# Editing a minibinder against a DUF4252 domain-containing protein

The target is a DUF4252 domain-containing protein from the Bacteroidota/Chlorobiota group.

Target sequence: MKKLCIYFLFLLFGFFNSMNAQDIKVHNFIGKQLNDVIANYGKPVHQDNSIPEMVSTFFKLPDRNYIFISDSSGVYQAQASLNYNTKDEAAEALTKFIKDCQSNTFISDTLSSEHIKLHKKGEKIDVTIFQMSSGKSQIKIEAAKTED

Starting binder: PELSPEKKILLKQFVQGAKSTIEKIEELIEAVESGDDPENILDLIDEILILAAYIVSVYESIMAQ

Predicted starting complex, target first:
């Protein structure tokens, strides 16, 4: 009984951490269909489909927003803006994101402590972190499909 | 000189974003004038701010080319 509850708590903790990592990993939708994005995030707050090769779809959650650009072949640009109450929370999330990307074949190029680029064949990611005087921080993720 | 294909796409994204922002501002004006629910008015403001941040991001990408 007690050992089973401990294992269940570990599963919940692991699930919670995985959900946080997935929330920042908008680049995983590169190449996916727009319907997969909508199924994941729900109803967009705004969509402009007036240009079929450049459909823009926007999502807002309490502490973040997402933007996806797609055509008939799927998503080719993805953006996330994530707000954190403290710089330590933002730094932890950034470190985990970079390590997860490196574990998935991305090569990182650290331009500064606030600006990291990642790339692999067919994809690039630009990551920036903004520090505010209030102690709050924002991480911006910009992912795009590339020709190589 | 001729614009690169990548810069052309970014410029189209900027124009699309600007048009969407203008349309959303017009919706906000109509909502205020009609005395719409305050929560709906705040939602429109939030959408405009998200669109504005997107336009800034597109501009930064253009300048990085």
């Amino acid at each position: 009984m007690k050992k089973l509850c401990i294992y269940f708590l570990f599963l919940l903790f692991g699930f919670f951490n995985s959900m946080n990592a997935q929330d920042i990993k908008v680049h995983n939708f590169i190449g996916k269909q727009l319907n997969d994005v909508i199924a994941n995030y729900g109803k967009p707050v705004h969509q402009d489909n007036s240009i079929p090769e450049m459909v823009s779809t926007f999502f807002k959650l309490p502490d973040r927003n997402y933007i996806f650009i797609s055509d008939s072949s799927g998503v080719y640009q993805a953006q996330a803006s994530l707000n954190y109450n403290t710089k330590d929370e933002a730094a932890e999330a950034l470190t985990k994101f970079i390590k997860d990307c490196q574990s998935n074949t991305f090569i990182s190029d650290t331009l500064s402590s606030e600006h990291i680029k990642l790339h692999k064949k067919g994809e690039k990611i630009d990551v920036t972190i903004f520090q505010m005087s209030s102690g709050k921080s924002q991480i911006k993720i910009e992912a795009a499909k590339t020709e190589d | 000189p001729e614009l690169s294909p990548e810069k052309k796409i970014l410029l189209k994204q900027f124009v699309q974003g600007a048009k969407s922002t203008i349309e959303k501002i017009e919706e906000l004006i109509e909502a205020v004038e009609s005395g719409d629910d305050p929560e709906n008015i705040l939602d429109l403001i939030d959408e405009i701010l998200i669109l504005a941040a997107y336009i800034v991001s597109v501009y930064e990408s253009i300048m990085a080319q």

Every structure and every verdict on an edit here comes from computer prediction, not from measurement.

## The two helices, around the target's Met54 and Phe58

Q: Round 1 tries Q16F+E47W. On helix 1, the binder's Gln16 lies against the target's Asp48 and Met54 and hydrogen-bonds to Ser56 and the Met54 backbone. Its Glu47, on helix 2, grazes the target's Val45. What do aromatics do here?

A: The pair underperforms the starting design in silico and yields no reliable binding mode. Phenylalanine cannot make glutamine's hydrogen bonds, but either edit could be responsible.

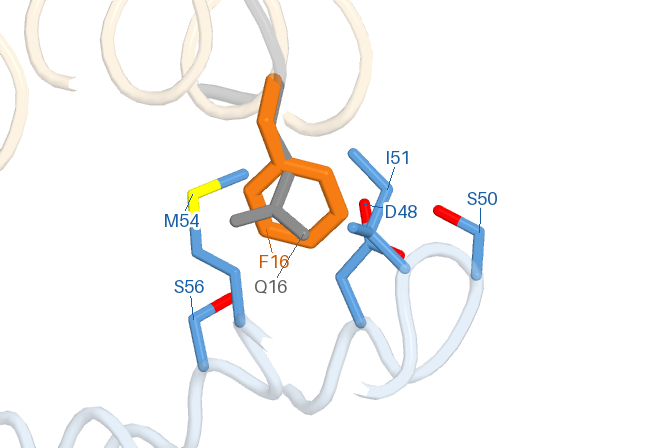
Q16F overlaid on the earlier pose near the target's Asp48, Met54 and Ser56, with the old side chain gray, the new one orange and target residues blue. Only one of the repeated predictions is pictured each time, with dashes for its possible hydrogen bonds; the discussion ignores those that don't recur across predictions.

Q: Round 2 makes Y54L on helix 2. The binder's Tyr54 rests on the target's Phe58, Ile67 and Ile69. Can leucine take its place?

A: Leucine underperforms, leaving the binder's placement uncertain. It is hydrophobic, but probably lacks the reach and broad face to cover this patch.

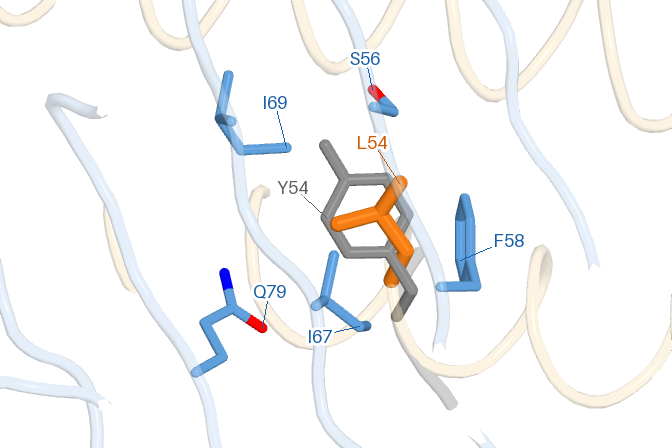
Y54L beside the target's Phe58, Ile67 and Ile69.

Q: Round 3 tests I9H on helix 1, where the binder's Ile9 only brushes the target's Met54. How does histidine fare?

A: It outperforms the start in silico, so I9H joins the running best. His9 nestles against the target's Met54 and Tyr76, and its flat ring may fit there more closely than a branched chain. The binder's Gln13 loses a hydrogen bond to the target's Gln77 in this model.

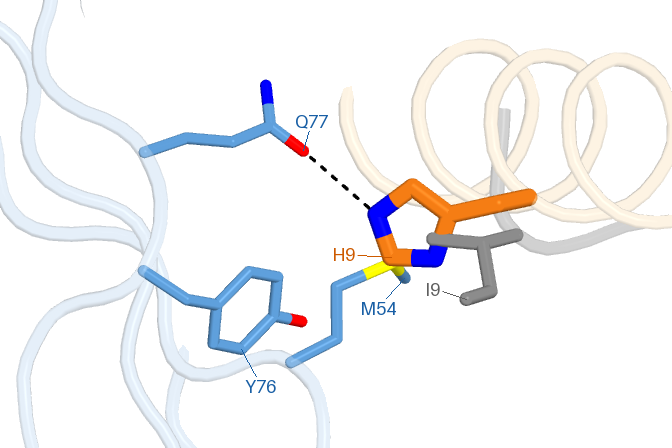
I9H with the target's Met54, Tyr76 and Gln77.

## The target's strands, from Phe58 across to Asp48

Q: Round 4 removes a hydroxyl with Y54F. In the running best, the binder's Tyr54 touches the target's Phe58 and Ile67. Is the ring enough?

A: This variant underperforms, although Phe54 meets both residues and Ile69 too. The hydroxyl may contribute something, but the contacts do not reveal what.

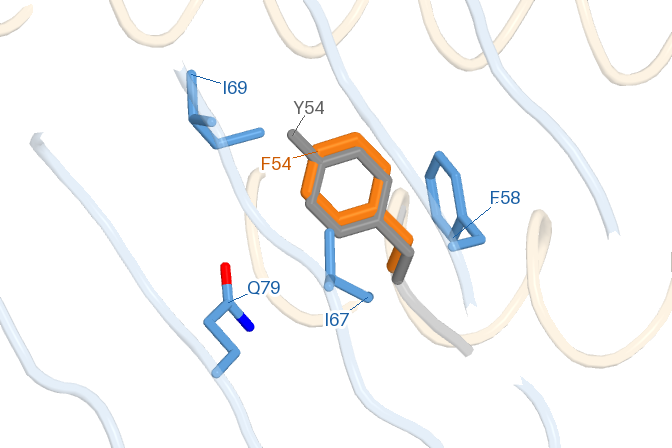
Y54F among the target's Phe58, Ile67, Ile69 and Gln79.

Q: The binder's Ile50, on helix 2, leans on the target's Phe58 and Lys60. What happens when round 5 shortens it with I50V?

A: The result is about level, and the running best stays. Val50 keeps both partners, suggesting the extra carbon matters little. The binder's Glu47 also gains a hydrogen bond to the target's His46, with no evident net benefit.

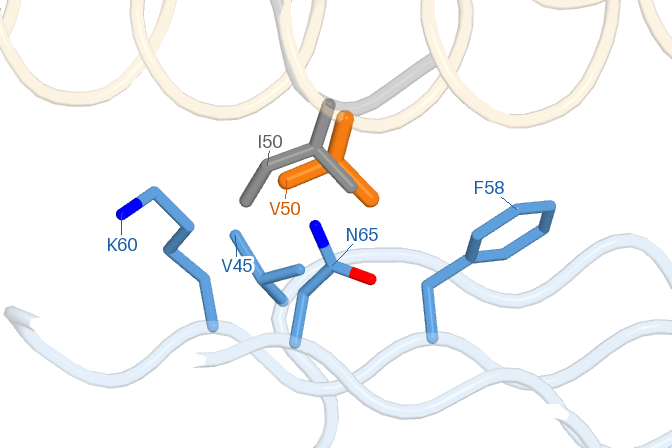
I50V next to the target's Phe58 and Lys60.

Q: Round 6 brings Q16K. The binder's Gln16 touches the target's Asp48 and Met54, with hydrogen bonds to Ser56 and the Met54 backbone. Does a positive charge suit this spot?

A: Lysine underperforms in silico. Lys16 keeps those interactions, forms a salt bridge with the target's Asp48 and reaches Ile51. Nearby, the binder's Ser20 loses its hydrogen bond to the target's His46, though other bonds appear. The contacts offer no clear explanation, and a new salt bridge evidently guarantees nothing.

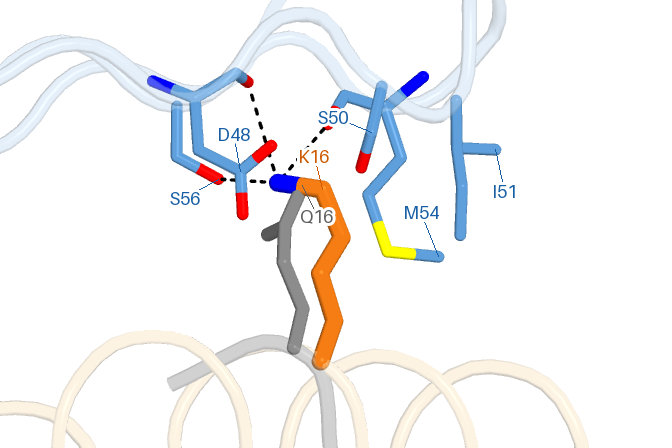
Q16K near the target's Asp48, Ile51, Met54 and Ser56.

Q: Round 7 tries Y54R. Can arginine's flat, charged tip replace the binder's tyrosine ring on the target's Phe58 and Ile67?

A: The design underperforms by a wide margin, and no dependable complex emerges. Burying a charge against hydrophobic side chains is probably costly.

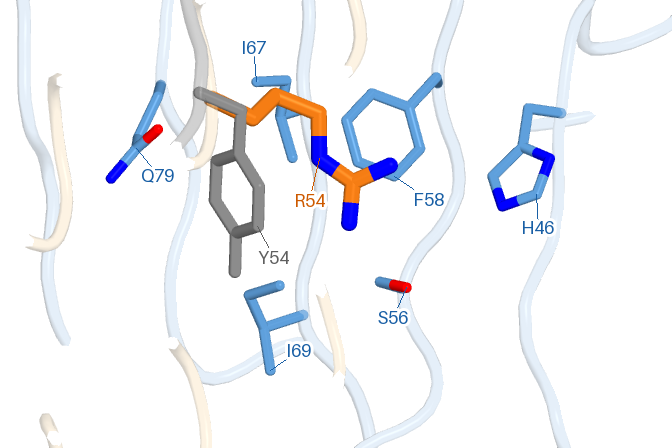
Y54R laid onto the earlier pose, by the target's Phe58, Ile67 and Ile69.

Q: Round 8 combines K12T+Y54Q. The binder's Lys12, on helix 1, contacts the target's Met54, while its Tyr54 sits on Phe58 and Ile67. What comes of this pair?

A: It underperforms, and the binder docks differently. Thr12 touches the target's Met54, Ile69 and Tyr76, while Gln54 moves to Phe130 and hydrogen-bonds to Lys140. Losing the ring may have released the original arrangement, though neither edit is tested alone.

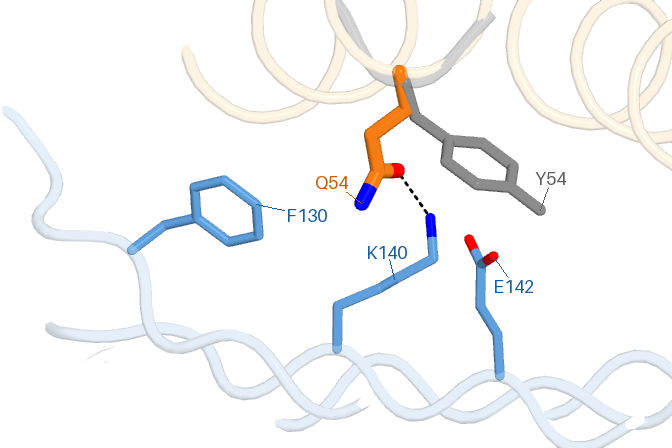
Y54Q with the old binder laid onto the new pose, near the target's Phe130, Lys140 and Glu142.

Q: Round 9 makes Y54I+S61N. The binder's Tyr54 covers the target's Phe58 and Ile67, and its Ser61, farther along helix 2, just reaches Glu142. How do the replacements do?

A: Together they underperform badly, with no trustworthy placement. Isoleucine may share leucine's shortcomings, but the asparagine's part cannot be separated out.

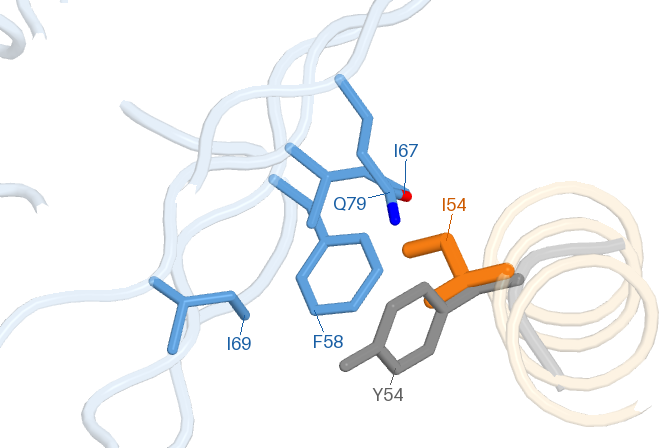
Y54I superimposed on the earlier pose, beside the target's Phe58, Ile67 and Ile69.

Q: With Y54K, round 10 swaps the binder's ring on the target's Phe58 and Ile67 for a flexible chain. Can lysine fill the space?

A: Lysine heavily underperforms in silico, and the docking is unresolved. As with arginine, the likely trouble is a charge on a greasy surface.

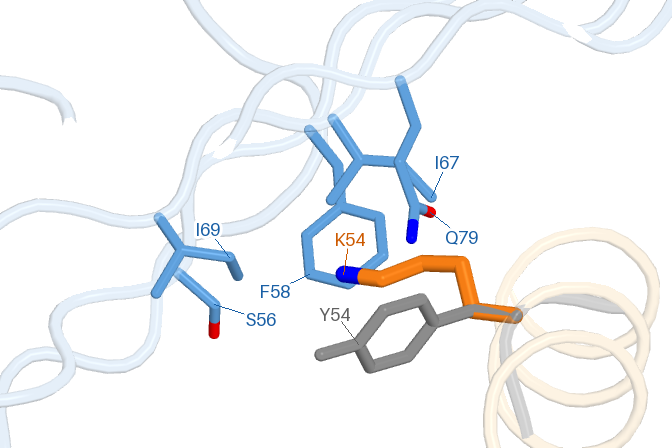
Y54K placed on the earlier pose, with the target's Phe58, Ile67 and Ile69.

## Around the target's Asn65, Asp48 and His46

Q: Round 11 pairs K19R+I50L. The binder's Lys19, on helix 1, has no lasting contact with the target, and its Ile50 meets Phe58 and Lys60. Do such conservative swaps matter?

A: They outperform the running best, and both carry forward. Arg19 still has no regular partner, while Leu50 keeps the target's Phe58 and trades Lys60 for Asn65. Leucine's different branching may fit better, and it favors helices, but the credit belongs to the pair.

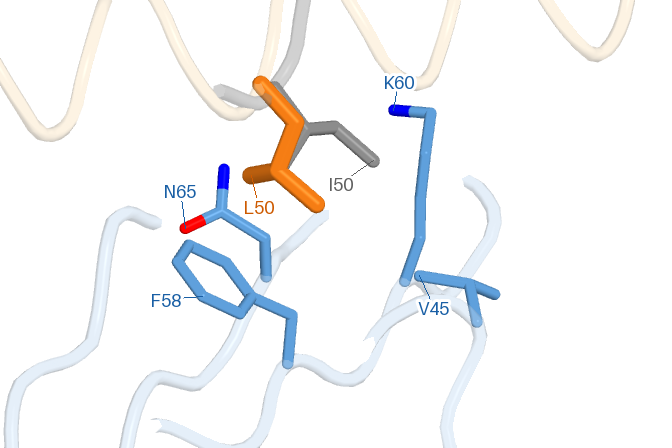
I50L among the target's Phe58, Lys60 and Asn65.

Q: The binder's Gln16 now touches the target's Asp48, Ile51 and Met54 and hydrogen-bonds to the Met54 backbone. What does Q16S do in round 12?

A: Serine underperforms. It hydrogen-bonds to the target's Asp48 but gives up the packing and the backbone bond, probably because it is too short.

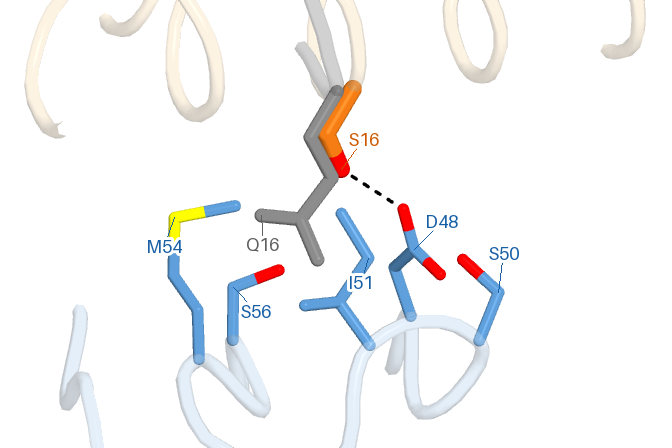
Q16S by the target's Asp48, Ile51 and Met54.

Q: Round 13 tests K24Q+E47S. The binder's Lys24, on helix 1, skims the target's His46, and its Glu47 skims Val45. What follows when both lose their charge?

A: The variant underperforms in silico. The binder's Gln24 and Ser20 settle against the target's His46, while Ser47 remains marginal at Val45. A salt bridge between the binder's Glu60 and the target's Lys140 disappears, which may contribute, but neither edit can be singled out.

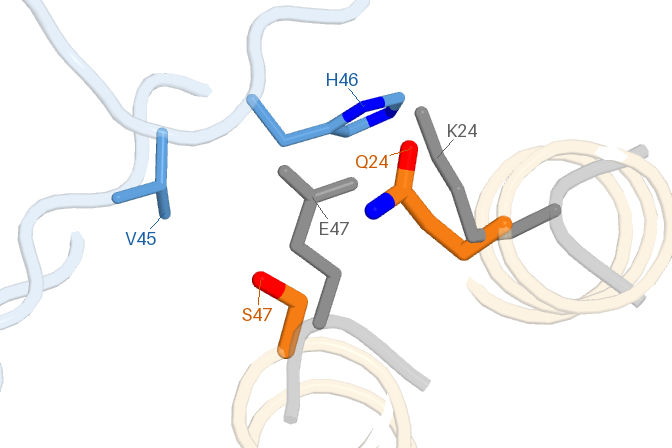
K24Q+E47S near the target's Val45 and His46.

Q: Round 14 repeats Y54L, with the binder's Tyr54 still on the target's Phe58 and Ile67. Does the updated background change the answer?

A: Leucine underperforms again, this time severely, without a credible docked structure. The edits adopted since round 2 apparently cannot compensate for the missing ring.

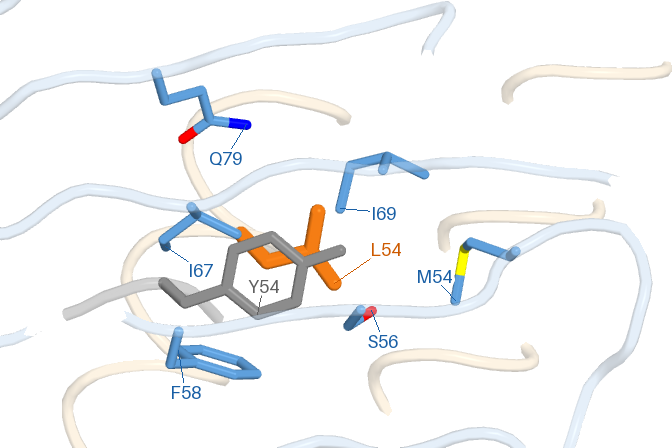
Y54L with the target's Phe58, Ile67, Ile69 and Gln79.

Q: Round 15 makes Q16N+Y54W. The binder's Gln16 spans the target's Asp48, Ile51 and Met54, bonding to the Met54 backbone, and its Tyr54 lies on Phe58 and Ile67. How do a shorter amide and a larger ring compare?

A: They roughly match the running best and are not adopted. Asn16 hydrogen-bonds to the target's Asp48 and still touches Ile51 and Met54. Trp54 spreads across Phe58, Ile67, Ile69 and Gln79. Both may be tolerated, or one may offset the other.

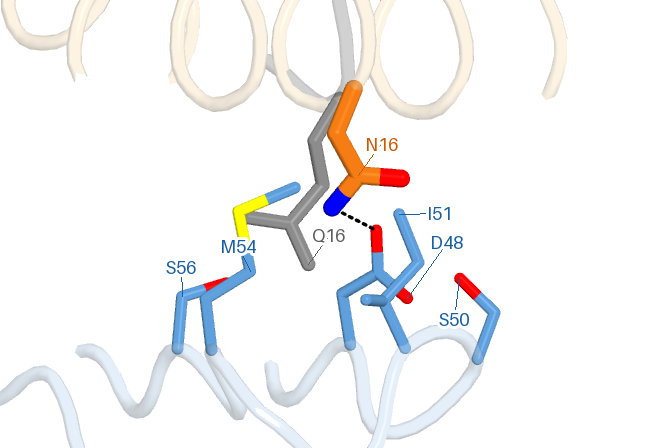
Q16N alongside the target's Asp48, Ile51 and Met54.

Q: On helix 1, the binder's Ser20 hydrogen-bonds to the target's His46 and Asp48. What happens with S20D in round 16?

A: Aspartate outperforms serine in silico, and S20D enters the running best. Asp20 keeps the bond to the target's His46 and presses against both residues, despite the like charge on Asp48. A carboxylate may partner histidine well enough to outweigh that repulsion.

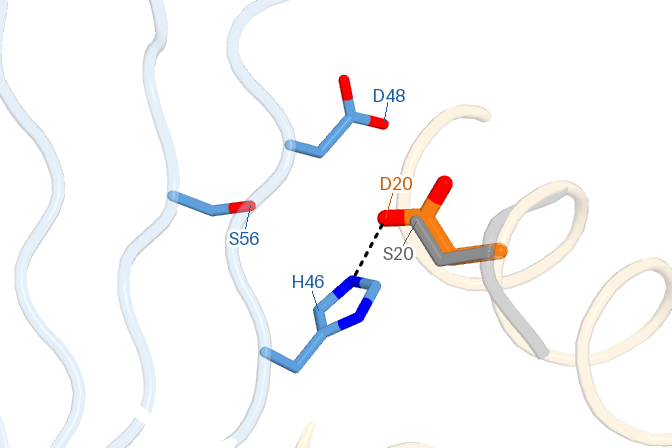
S20D facing the target's His46 and Asp48.

## Along helix 2 and across to the target's Gln77

Q: Round 17 tries D46Q+Y54R. The binder's Asp46, on helix 2, touches the target's Lys60, and its Tyr54 contacts Phe58 and Ile67. What does this combination do?

A: It underperforms sharply, with no convincing binding mode. Arginine alone does similar damage in round 7, so this says little about Gln46.

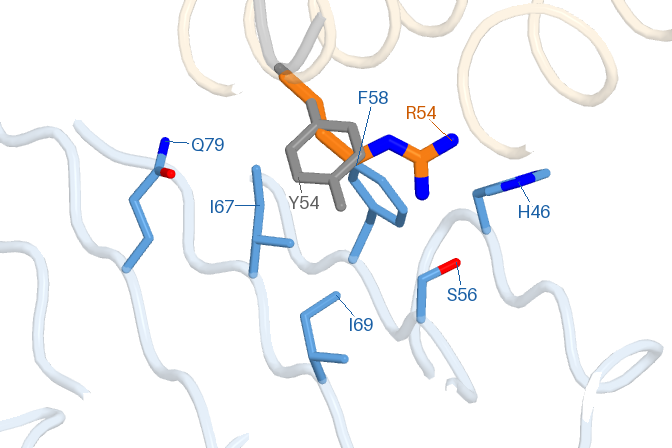
Y54R overlaid on the earlier pose, near the target's Phe58, Ile67 and Ile69.

Q: Round 18 brings E47V+S61K. The binder's Glu47 and Ser61 make only glancing contact with the target's Val45 and Glu142, respectively. How do valine and lysine fare?

A: The pair outperforms the running best and is kept. Val47 tucks against the target's Val45 and His46. Lys61 forms a salt bridge with Glu142, which loses its hydrogen bond to the binder's Ser57. Hydrophobic contact and charge pairing could each help, but their shares are unknown.

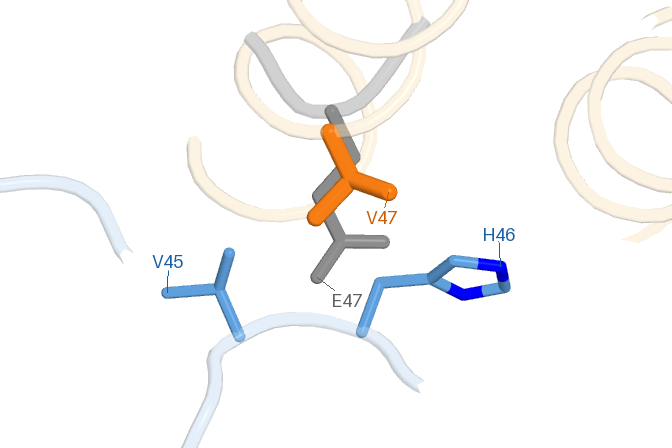
E47V against the target's Val45 and His46.

Q: Round 19 makes Q13H on helix 1. The binder's Gln13 lies along the target's Met54 and, in the running best, again hydrogen-bonds to Gln77. Can histidine stand in?

A: It underperforms by a large margin in silico. His13 touches the target's Met54 and Ile69 but lacks the Gln77 bond, and the binder's Leu50 slips from Phe58 to Lys60. Round 3 loses the same bond yet improves, so the rigid ring may be disturbing the wider fit.

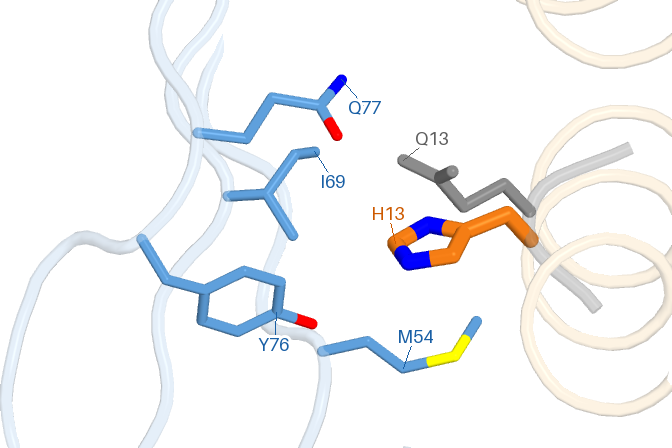
Q13H amid the target's Met54, Ile69, Tyr76 and Gln77.

## The whole interface

The best design overall comes from round 18 and carries I9H+K19R+S20D+E47V+I50L+S61K. It far outperforms the start in silico, and its interface is predicted with confidence.

Final binder: PELSPEKKHLLKQFVQGARDTIEKIEELIEAVESGDDPENILDLIDVILLLAAYIVSVYEKIMAQ

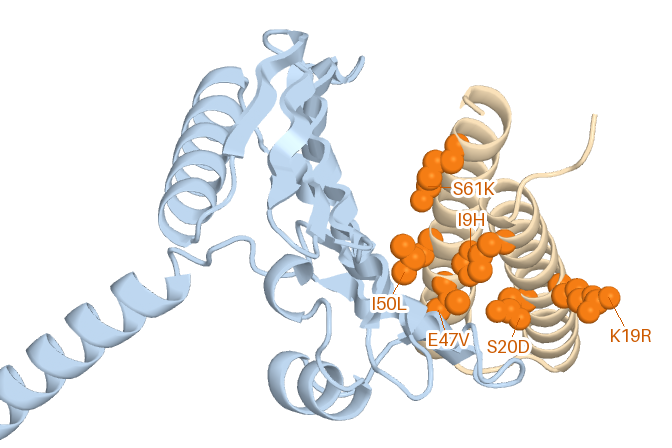
The whole final complex, with the target pale blue, the binder pale orange and side chains that differ from the start as orange spheres.

On helix 2, the predictions favor a large aromatic at binder position 54, over the target's Phe58, Ile67 and Ile69. Tyrosine does better than phenylalanine, and tryptophan holds level when paired with Q16N. The binder's Leu50 and Leu51 add hydrophobic cover for Phe58, and its Asp46 touches Lys60. Val47 against the target's Val45 and His46, and Lys61 opposite Glu142, are favored together.

On helix 1, the predictions favor His9, which in the final model hydrogen-bonds to the target's Tyr76 and joins the binder's Lys12, Gln13 and Gln16 around Met54. Neutral amides suit positions 13 and 16, reaching the target's Gln77 and the Met54 backbone, respectively. Aspartate at position 20 suits the target's His46.

The predictions argue against aliphatic or positively charged side chains at binder position 54, histidine at 13, and lysine or serine at 16.